The target was a phosphoribosyltransferase family protein from Actinomycetes, possibly a single domain of it: MIRDSVLNEIAESMPITFPEGHHDLWRIYSDGNRLRRLIEILVAPFRSDVDIIVGGEARGFLLGGMAALHLGIPFVPVRKPGTFLPGSKLTCMSDPDWEQKQTLFSIQKHAIQPNQRALIVDDWYTTGSQAKALQQLIQRAGGSCVGVAVIVEEGDDMLGQRIGPLHALLRWQDSSGEFSVSPFNRLHFTLA

The starting design was a 64-residue minibinder: GTLNLKIDPDPNDDPDDVILDLTAGINWLEFLKKEAIKNGADPEYIASISAAIARIEELKKKYQ

The predicted pose of the binder on its target:
């Protein structure tokens, strides 16, 4: 048996749901011991094979920074329009999401060194348009993406099949309105 | 209980992507095994994790 009591606590700490169907993911930060354990589980599939963590604002900064600290490796912040990022930048426009929105993502040009292996960290994964843009930024900087680690996966997005493994701790199913544990999945095997 | 592993690589997948997924899977199972041992889990469960690691390691060799 895995230590699924922590995953159950995480799911229970994120009560359903504003009228718009959003979950209050901010509540995962309310218990320091639970948060420490969450970060450990979040990066466990990648800890020996990653050189840098990449995460986008805002919640990806929090989770990505803590993941990087946990592993003792650098964190690369990804910024959005309307924010300051000093120096030369690499940019990538995301594909349109379900609402036809696109976001221009930026990193400092020197933030990633050639041949560094990067893990993308975020709180929520739906279409994968952000993760794909971040992968492109990593590739343009000369690095490689070894995967994506998120707290919650919503719906089916095949992006992980083409760019690396997707490790999601929980899965949210809109059709059932339920969380389920999804400790690892996607490209080539699943755990029962 | 025991851990059951379903392995289903698509023949058309990029071998490098398969290697990444299998490597992440081994690391995850190693983490689960350490946790199971630390917490005194059922030996049958621990053995099922070791068996799953061995299956993935063997499959990974085919892509290297």
């Amino acid at each position: 048996m895995i230590r699924d009591s922590v995953l159950n606590e995480i799911a229970e700490s994120m009560p359903i749901t504003f009228p718009e169907g959003h979950h209050d993911l901010w509540r995962i930060y309310s218990d320091g011991n639970r948060l420490r354990r969450l970060i450990e589980i979040l990066v466990a599939p990648f800890r020996s094979d990653v050189d840098i963590i990449v995460g986008g604002e805002a919640r990806g900064f929090l989770l990505g920074g803590m993941a990087a600290l946990h592993l003792g490796i650098p964190f690369v912040p990804v910024r959005k329009p309307g924010t300051f990022l000093p120096g030369s930048k690499l940019t990538c426009m995301s594909d349109p999401d379900w609402e036809q929105k696109q976001t221009l993502f930026s990193i400092q040009k020197h933030a990633i060194q050639p041949n560094q292996r990067a893990l993308i960290v975020d709180d929520w994964y739906t279409t994968g348009s952000q993760a794909k843009a971040l992968q492109q930024l990593i590739q343009r900087a000369g690095g490689s993406c070894v995967g994506v680690a998120v707290i919650v996966e919503e719906g089916d997005d095949m992006l992980g099949q083409r760019i690396g493994p997707l490790h999601a701790l929980l899965r949210w199913q809109d059709s059932s309105g339920e969380f389920s544990v999804s400790p690892f999945n996607r490209l080539h095997f699943t755990l029962a | 209980g025991t851990l059951n592993l379903k392995i289903d690589p698509d023949p058309n997948d990029d071998p490098d992507d398969v290697i990444l997924d299998l490597t992440a899977g081994i690391n995850w199972l190693e983490f689960l095994k350490k946790e199971a041992i630390k917490n005194g889990a059922d030996p049958e469960y621990i053995a099922s994790i070791s068996a799953a690691i061995a299956r993935i390691e063997e499959l990974k060799k085919k892509y290297q």

The binder met the target along two adjoining surfaces. Its N-terminal strand paired, backbone to backbone, with the target strand running from H188 to A192. Its first helix lay across a largely hydrophobic patch formed by target I41, A44, P45, P165 and F184, with the charged R37, E40 and D49 at the rim. All structures and shifts in binding described here were computed by a model that evaluates predicted interfaces, and none was measured. Each design was built on, and compared with, the best one so far, called the template.

The first design was K6V+A24W+N39Q. Binder K6 made a backbone hydrogen bond with target T190, A24 rested on target P165, and N39 had no lasting contact. Computed binding went down sharply. The tryptophan spread over target P45, F46, D49, V146, P165 and F184, but binder N27 lost its hydrogen bond to target D49, and the backbone at binder position 6 now paired with target H188. The large ring may have crowded its neighbor.

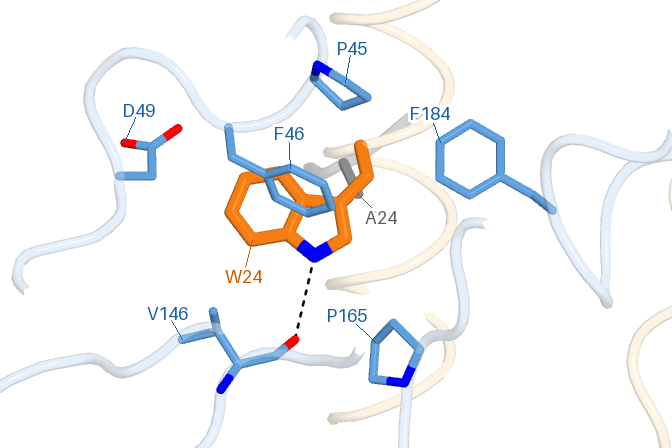
A24W among target P45, F46, D49, V146, P165 and F184, with the old side chain gray, the new one orange and target residues blue. Throughout, dashed lines are the polar contacts of just the one model drawn; the text counts only contacts that most of the models share.

A24M+K34E replaced the same alanine, along with a lysine that made no consistent contact. The predicted effect was positive, and this became the template. M24 reached target F46, D49, P165 and F184, while E34 formed a salt bridge with target R47. A flexible methionine plausibly filled the space more comfortably than tryptophan, though the new charge pair could also explain the gain. The strand pairing in this template had slid by two residues, putting binder T2, N4 and D8 opposite target A192, T190 and R186.

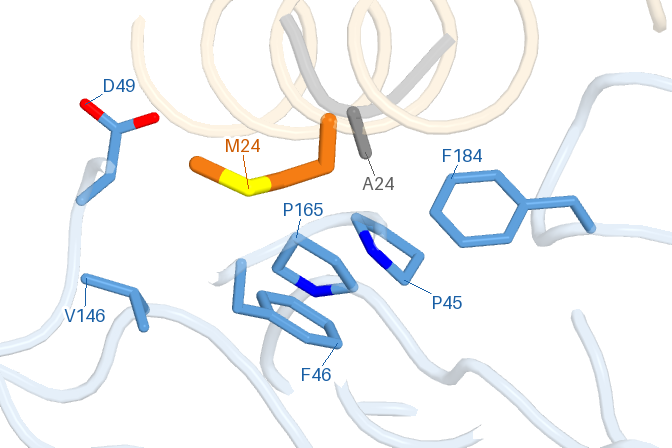
A24M beside target P45, F46, D49, V146, P165 and F184.

In D8Y+F31V, the aspartate had been bonded through its backbone to target R186, and the phenylalanine had covered target V6, E40, I41 and A44. The design ranked much worse, and the model could not place it reliably. Valine is probably too short to span the surface that the ring covered, but D8Y may have contributed.

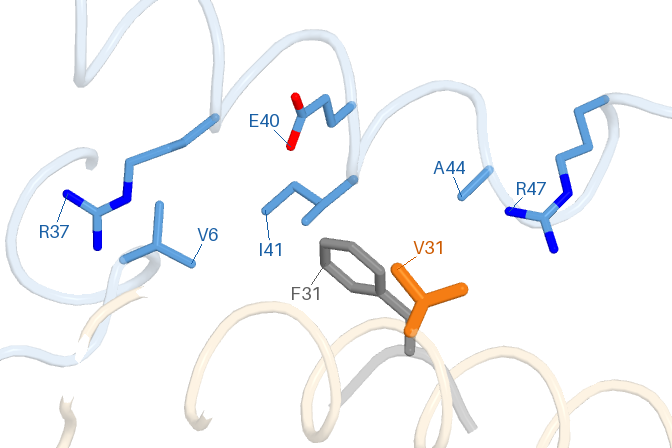
F31V near target V6, R37, E40, I41, A44 and R47.

Next came L22M+E35Q. Binder L22 only grazed target L187, whereas E35 touched target V6 and formed a salt bridge with R37, close to the like-charged E40. The calculation strongly disfavored the pair. M22 remained marginal and Q35 held no stable contact, suggesting that the attraction to R37 had outweighed any repulsion from E40.

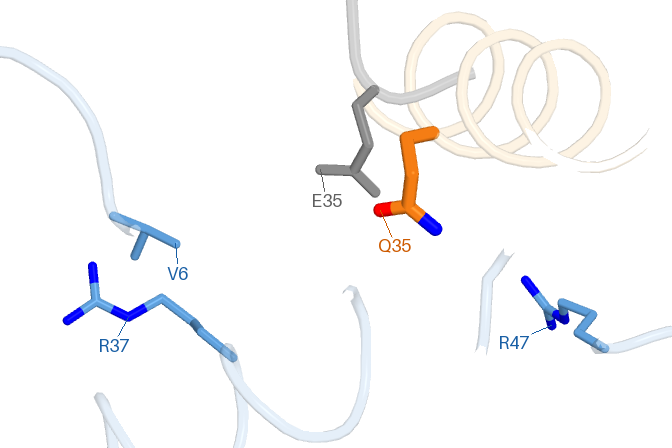
E35Q with target V6, R37 and R47.

D13R+E35Q altered two acidic binder residues, the salt-bridge partners of target R186 and R37 respectively. It was predicted to bind far worse. The binder shifted, R13 sat near the equally positive R186, and Q35 merely brushed target E40. Losing both bridges while adding a repulsion was the likely cause.

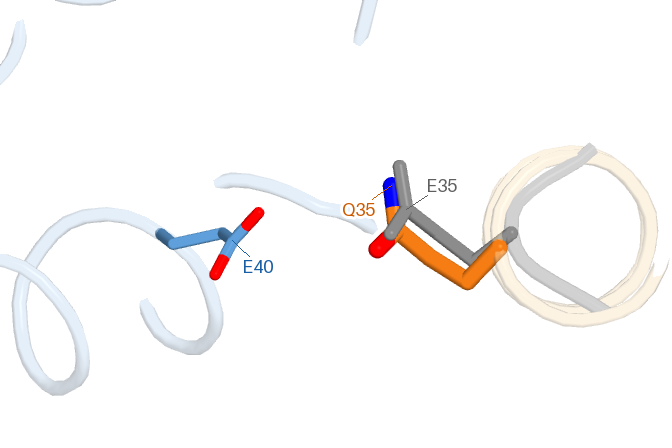
E35Q near target E40, with the old binder superimposed on the new pose.

T2M+I7Y+M24W+Y45G involved binder T2, paired with target A192; I7, against L187; M24, in the patch around F46; and Y45, against I2. The predicted effect was strongly negative. The pose moved, M2 and G45 had no lasting contacts, Y7 lay on target H188, and binder D8 lost its backbone bond to R186. W24 again made broad contact in a poorly ranked design, a hint that more contact need not mean a better fit.

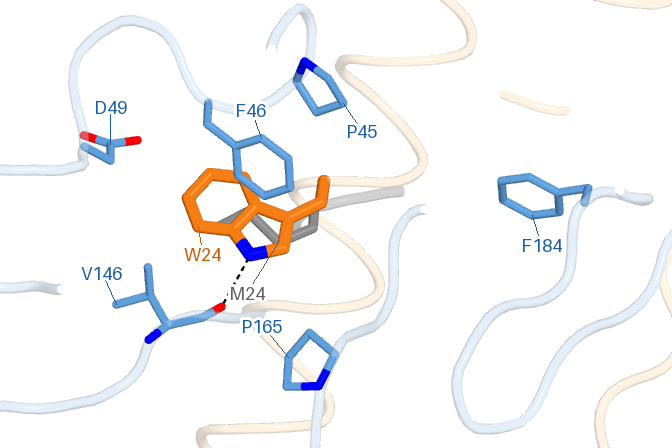
M24W among target P45, F46, D49, V146, P165 and F184.

G1Q+N4K+P9I+L22A dealt with lightly engaged side chains. Binder G1 skimmed target I2 and A192, N4 bonded to T190 through its backbone, P9 had no regular partner, and L22 grazed L187. This design ranked better and took over as the template. Q1 settled on target L191, K4 kept the backbone bond and added contact with A192, I9 leaned on R186, and A22 stayed peripheral. Extra packing along an intact strand pair may have helped, though no single change could be credited.

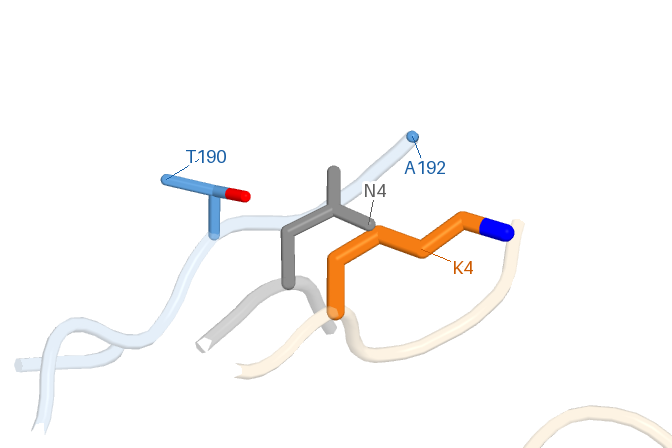
N4K alongside target T190 and A192.

D21N+N27W+L29N changed the first helix, where D21 formed a salt bridge with target R186, N27 hydrogen-bonded to D49 and the P45 backbone, and L29 lay on F189. Computed binding fell steeply, and no dependable binding mode emerged. The design had given up a charge, a compact polar group and a hydrophobic contact together, and any of these could have mattered.

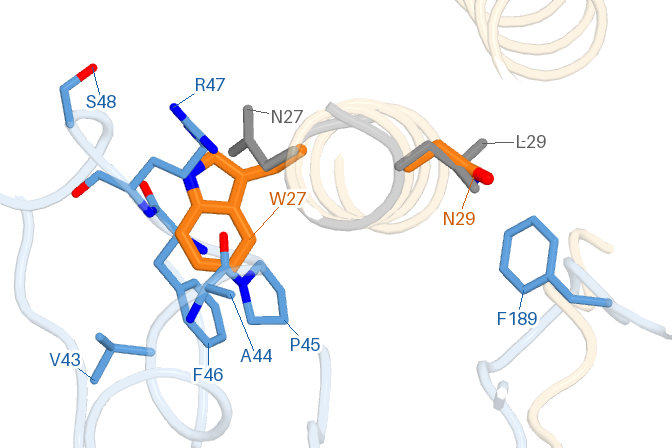
N27W and L29N, superimposed on the template's pose, near target A44, P45, F46, R47 and F189.

Before T2I+K4T+I7F+E35Y, binder T2 and K4 paired with target A192 and T190, I7 lightly touched R186 and L187, and E35 was bridged to R37. The design ranked worse, although not drastically. Both backbone pairings survived, T4 added a hydrogen bond to the target T190 backbone, and F7 packed against L187. These gains apparently did not offset the loss of the R37 bridge and of binder Q1's contact with target L191.

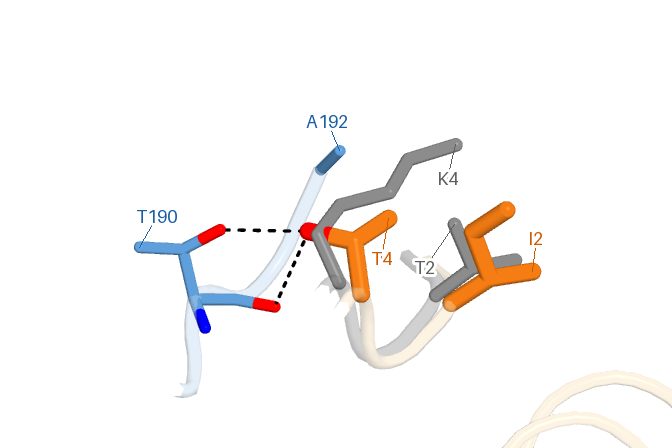
K4T and T2I opposite target T190 and A192.

D8N+D17W+M24F+N27F followed. Binder D8 paired with target R186, D17 skimmed that arginine, M24 nestled among P45, F46, P165, H167 and F184, and N27 bonded to P45 and D49. The calculation disfavored it heavily and gave no trustworthy pose. Aromatic rings at 24 and 27 may have been too bulky, and phenylalanine cannot make asparagine's side-chain hydrogen bonds.

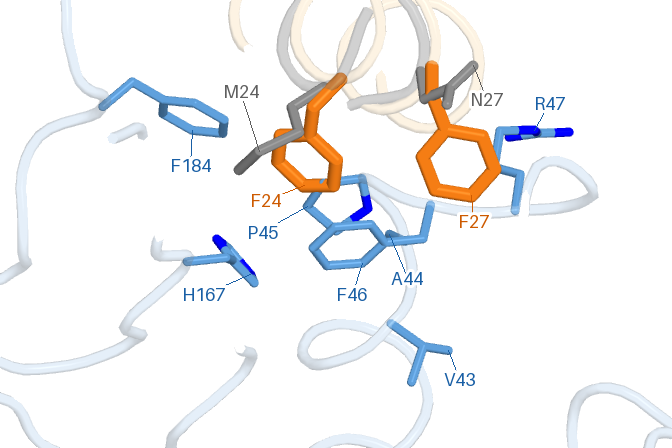
M24F and N27F, overlaid on the template's pose, near target A44, P45, F46, R47, H167 and F184.

L20K+W28Y+I56L exchanged three hydrophobic binder residues: L20 on target P165, W28 on I41, A44, P45 and F184, and I56 on L187 and F189. It was predicted to bind better and became the new template. Y28 touched target M1, P45, F184 and F189 and hydrogen-bonded to the I2 backbone. K20 stayed on P165, L56 stayed on L187, and binder D21 gained a hydrogen bond to target N185. Tyrosine's combination of a ring and a well-placed hydroxyl was a plausible reason, though it was never tested alone.

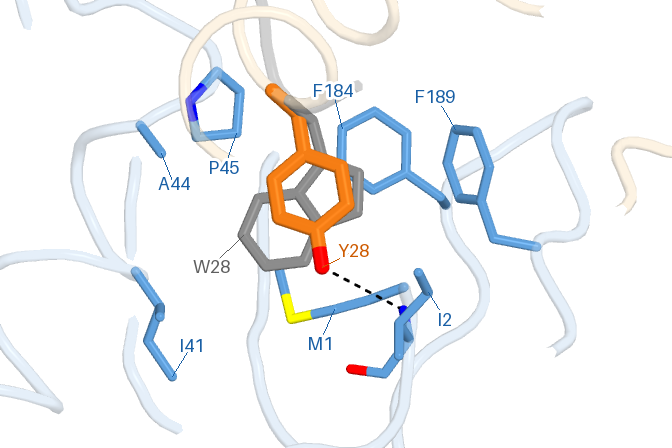
W28Y among target M1, I2, I41, A44, P45, F184 and F189.

With K4M+N27R+L29A, the residues replaced were K4, facing target T190 and A192; N27, bonded to P45 and D49; and L29, on F189. Computed binding dropped a long way. M4 preserved the strand contacts and R27 formed a salt bridge with target D49, but the hydrogen bond to P45 disappeared, A29 hardly reached F189, and binder Y28 lost its bond to target I2. One new charge pair seemingly could not repay those losses.

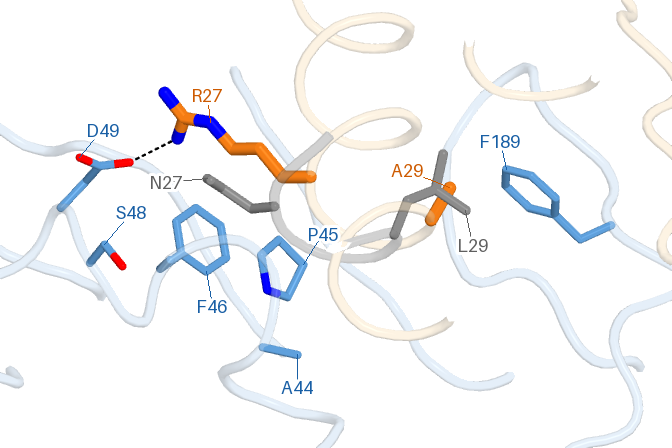
N27R and L29A near target A44, P45, F46, D49 and F189.

Q1Y+D21N changed Q1, which lay on target L191, and D21, which held hydrogen bonds to N185 and the R186 backbone as well as the R186 salt bridge. The predicted effect was large and negative. Y1 only brushed target A192, and N21 kept just faint contacts. Since asparagine is nearly the same size as aspartate, the missing charge probably undid that network.

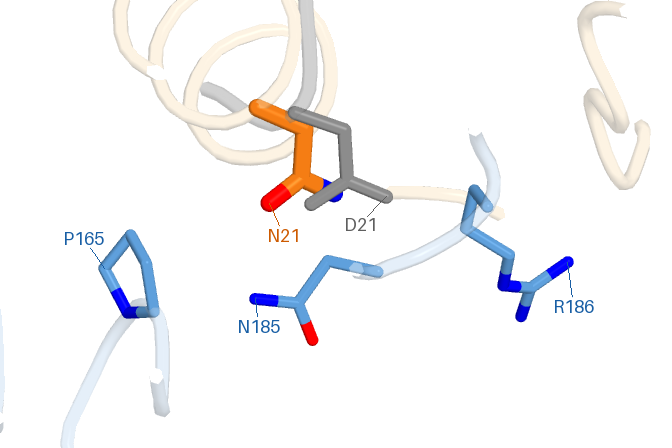
D21N beside target P165, N185 and R186.

In I7L+D13W, binder I7 had rested on target L187, and D13 had formed another salt bridge with R186. This ranked far below the template. W13 lay on target L187 and H188, L7 scarcely touched the target, and the strand slid back to its starting register. D13 may therefore have helped hold the binder in position.

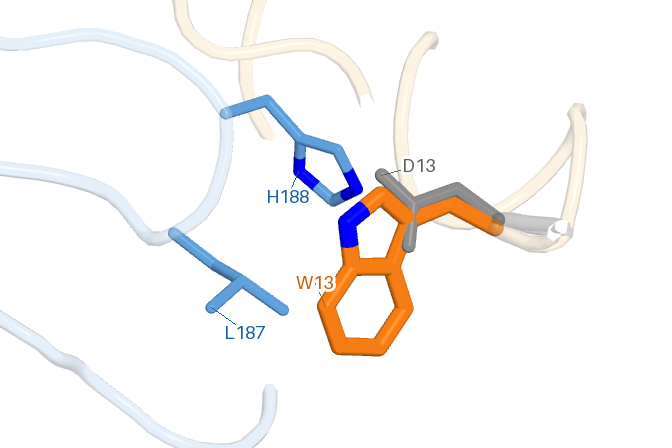
D13W near target L187 and H188, with the old binder superimposed on the new pose.

L5F+K6P+D21E+F31L spanned both surfaces. Binder L5 contacted target L187 and F189, K6 paired with H188, D21 held N185 and R186, and F31 covered E40, A44 and R47. The design was predicted to bind much worse and had no well-defined pose. Proline lacks the backbone NH used in strand pairing, making K6P a natural suspect, although the other changes also altered established contacts.

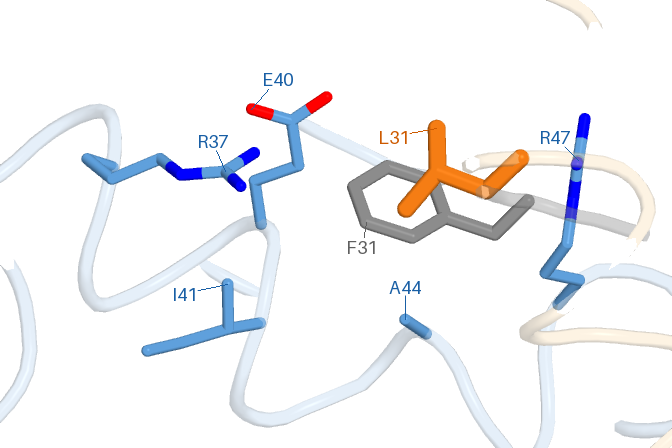
F31L near target R37, E40, I41, A44 and R47.

L3N+K20L+Y28R+E34R replaced L3, on target I2; K20, on P165; Y28, between P45, F184 and F189; and E34, bridged to R47. It was strongly disfavored by the calculation, which found no convincing placement. Arginine at 28 would put a charge in a hydrophobic setting, and at 34 it would face another arginine. Leucine at 20 had been present in earlier templates, making it a less likely cause.

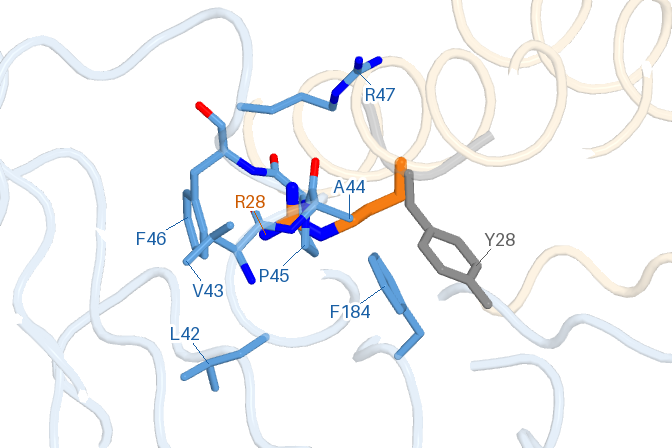
Y28R, laid onto the template's pose, near target A44, P45, F46, R47 and F184.

The best design overall carried G1Q+N4K+P9I+L20K+L22A+A24M+W28Y+K34E+I56L. It ranked far better than the start, and its interface was predicted with confidence.

Its sequence was: QTLKLKIDIDPNDDPDDVIKDATMGINYLEFLKEEAIKNGADPEYIASISAAIARLEELKKKYQ

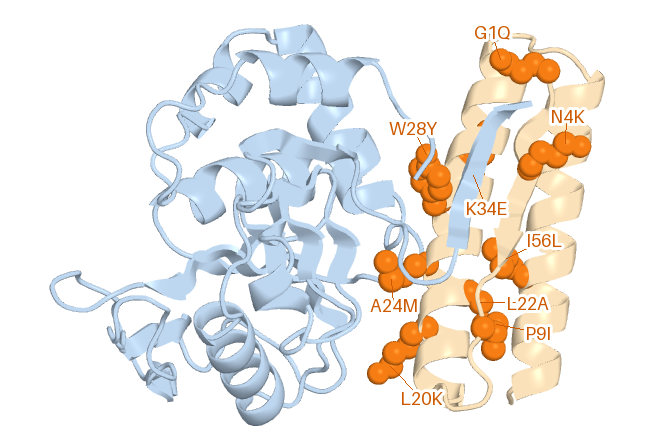
The whole final complex, with the target pale blue, the binder pale orange and side chains that differ from the start as orange spheres.

For this target, the predictions favored a binder strand whose positions 2, 4, 6 and 8 paired with target A192, T190, H188 and R186, with aliphatic side chains at 5 and 7 against L187. On the helix, they favored a flexible methionine at 24, a hydrogen-bonding tyrosine at 28, leucine at 29 against target F189, and phenylalanine at 31. Around that core, they favored the compact N27 beside target P45 and D49, and acidic residues facing the target's arginines: D13 and D21 for R186, E34 for R47 and E35 for R37.

Because the changes always came in groups, these preferences remain inferences. The features to avoid, as judged by the predictions, were aromatic rings at binder position 24, large side chains at 27, smaller ones at 29 or 31, arginine at 28, proline within the paired strand, and neutralizing or reversing any of those four acidic residues.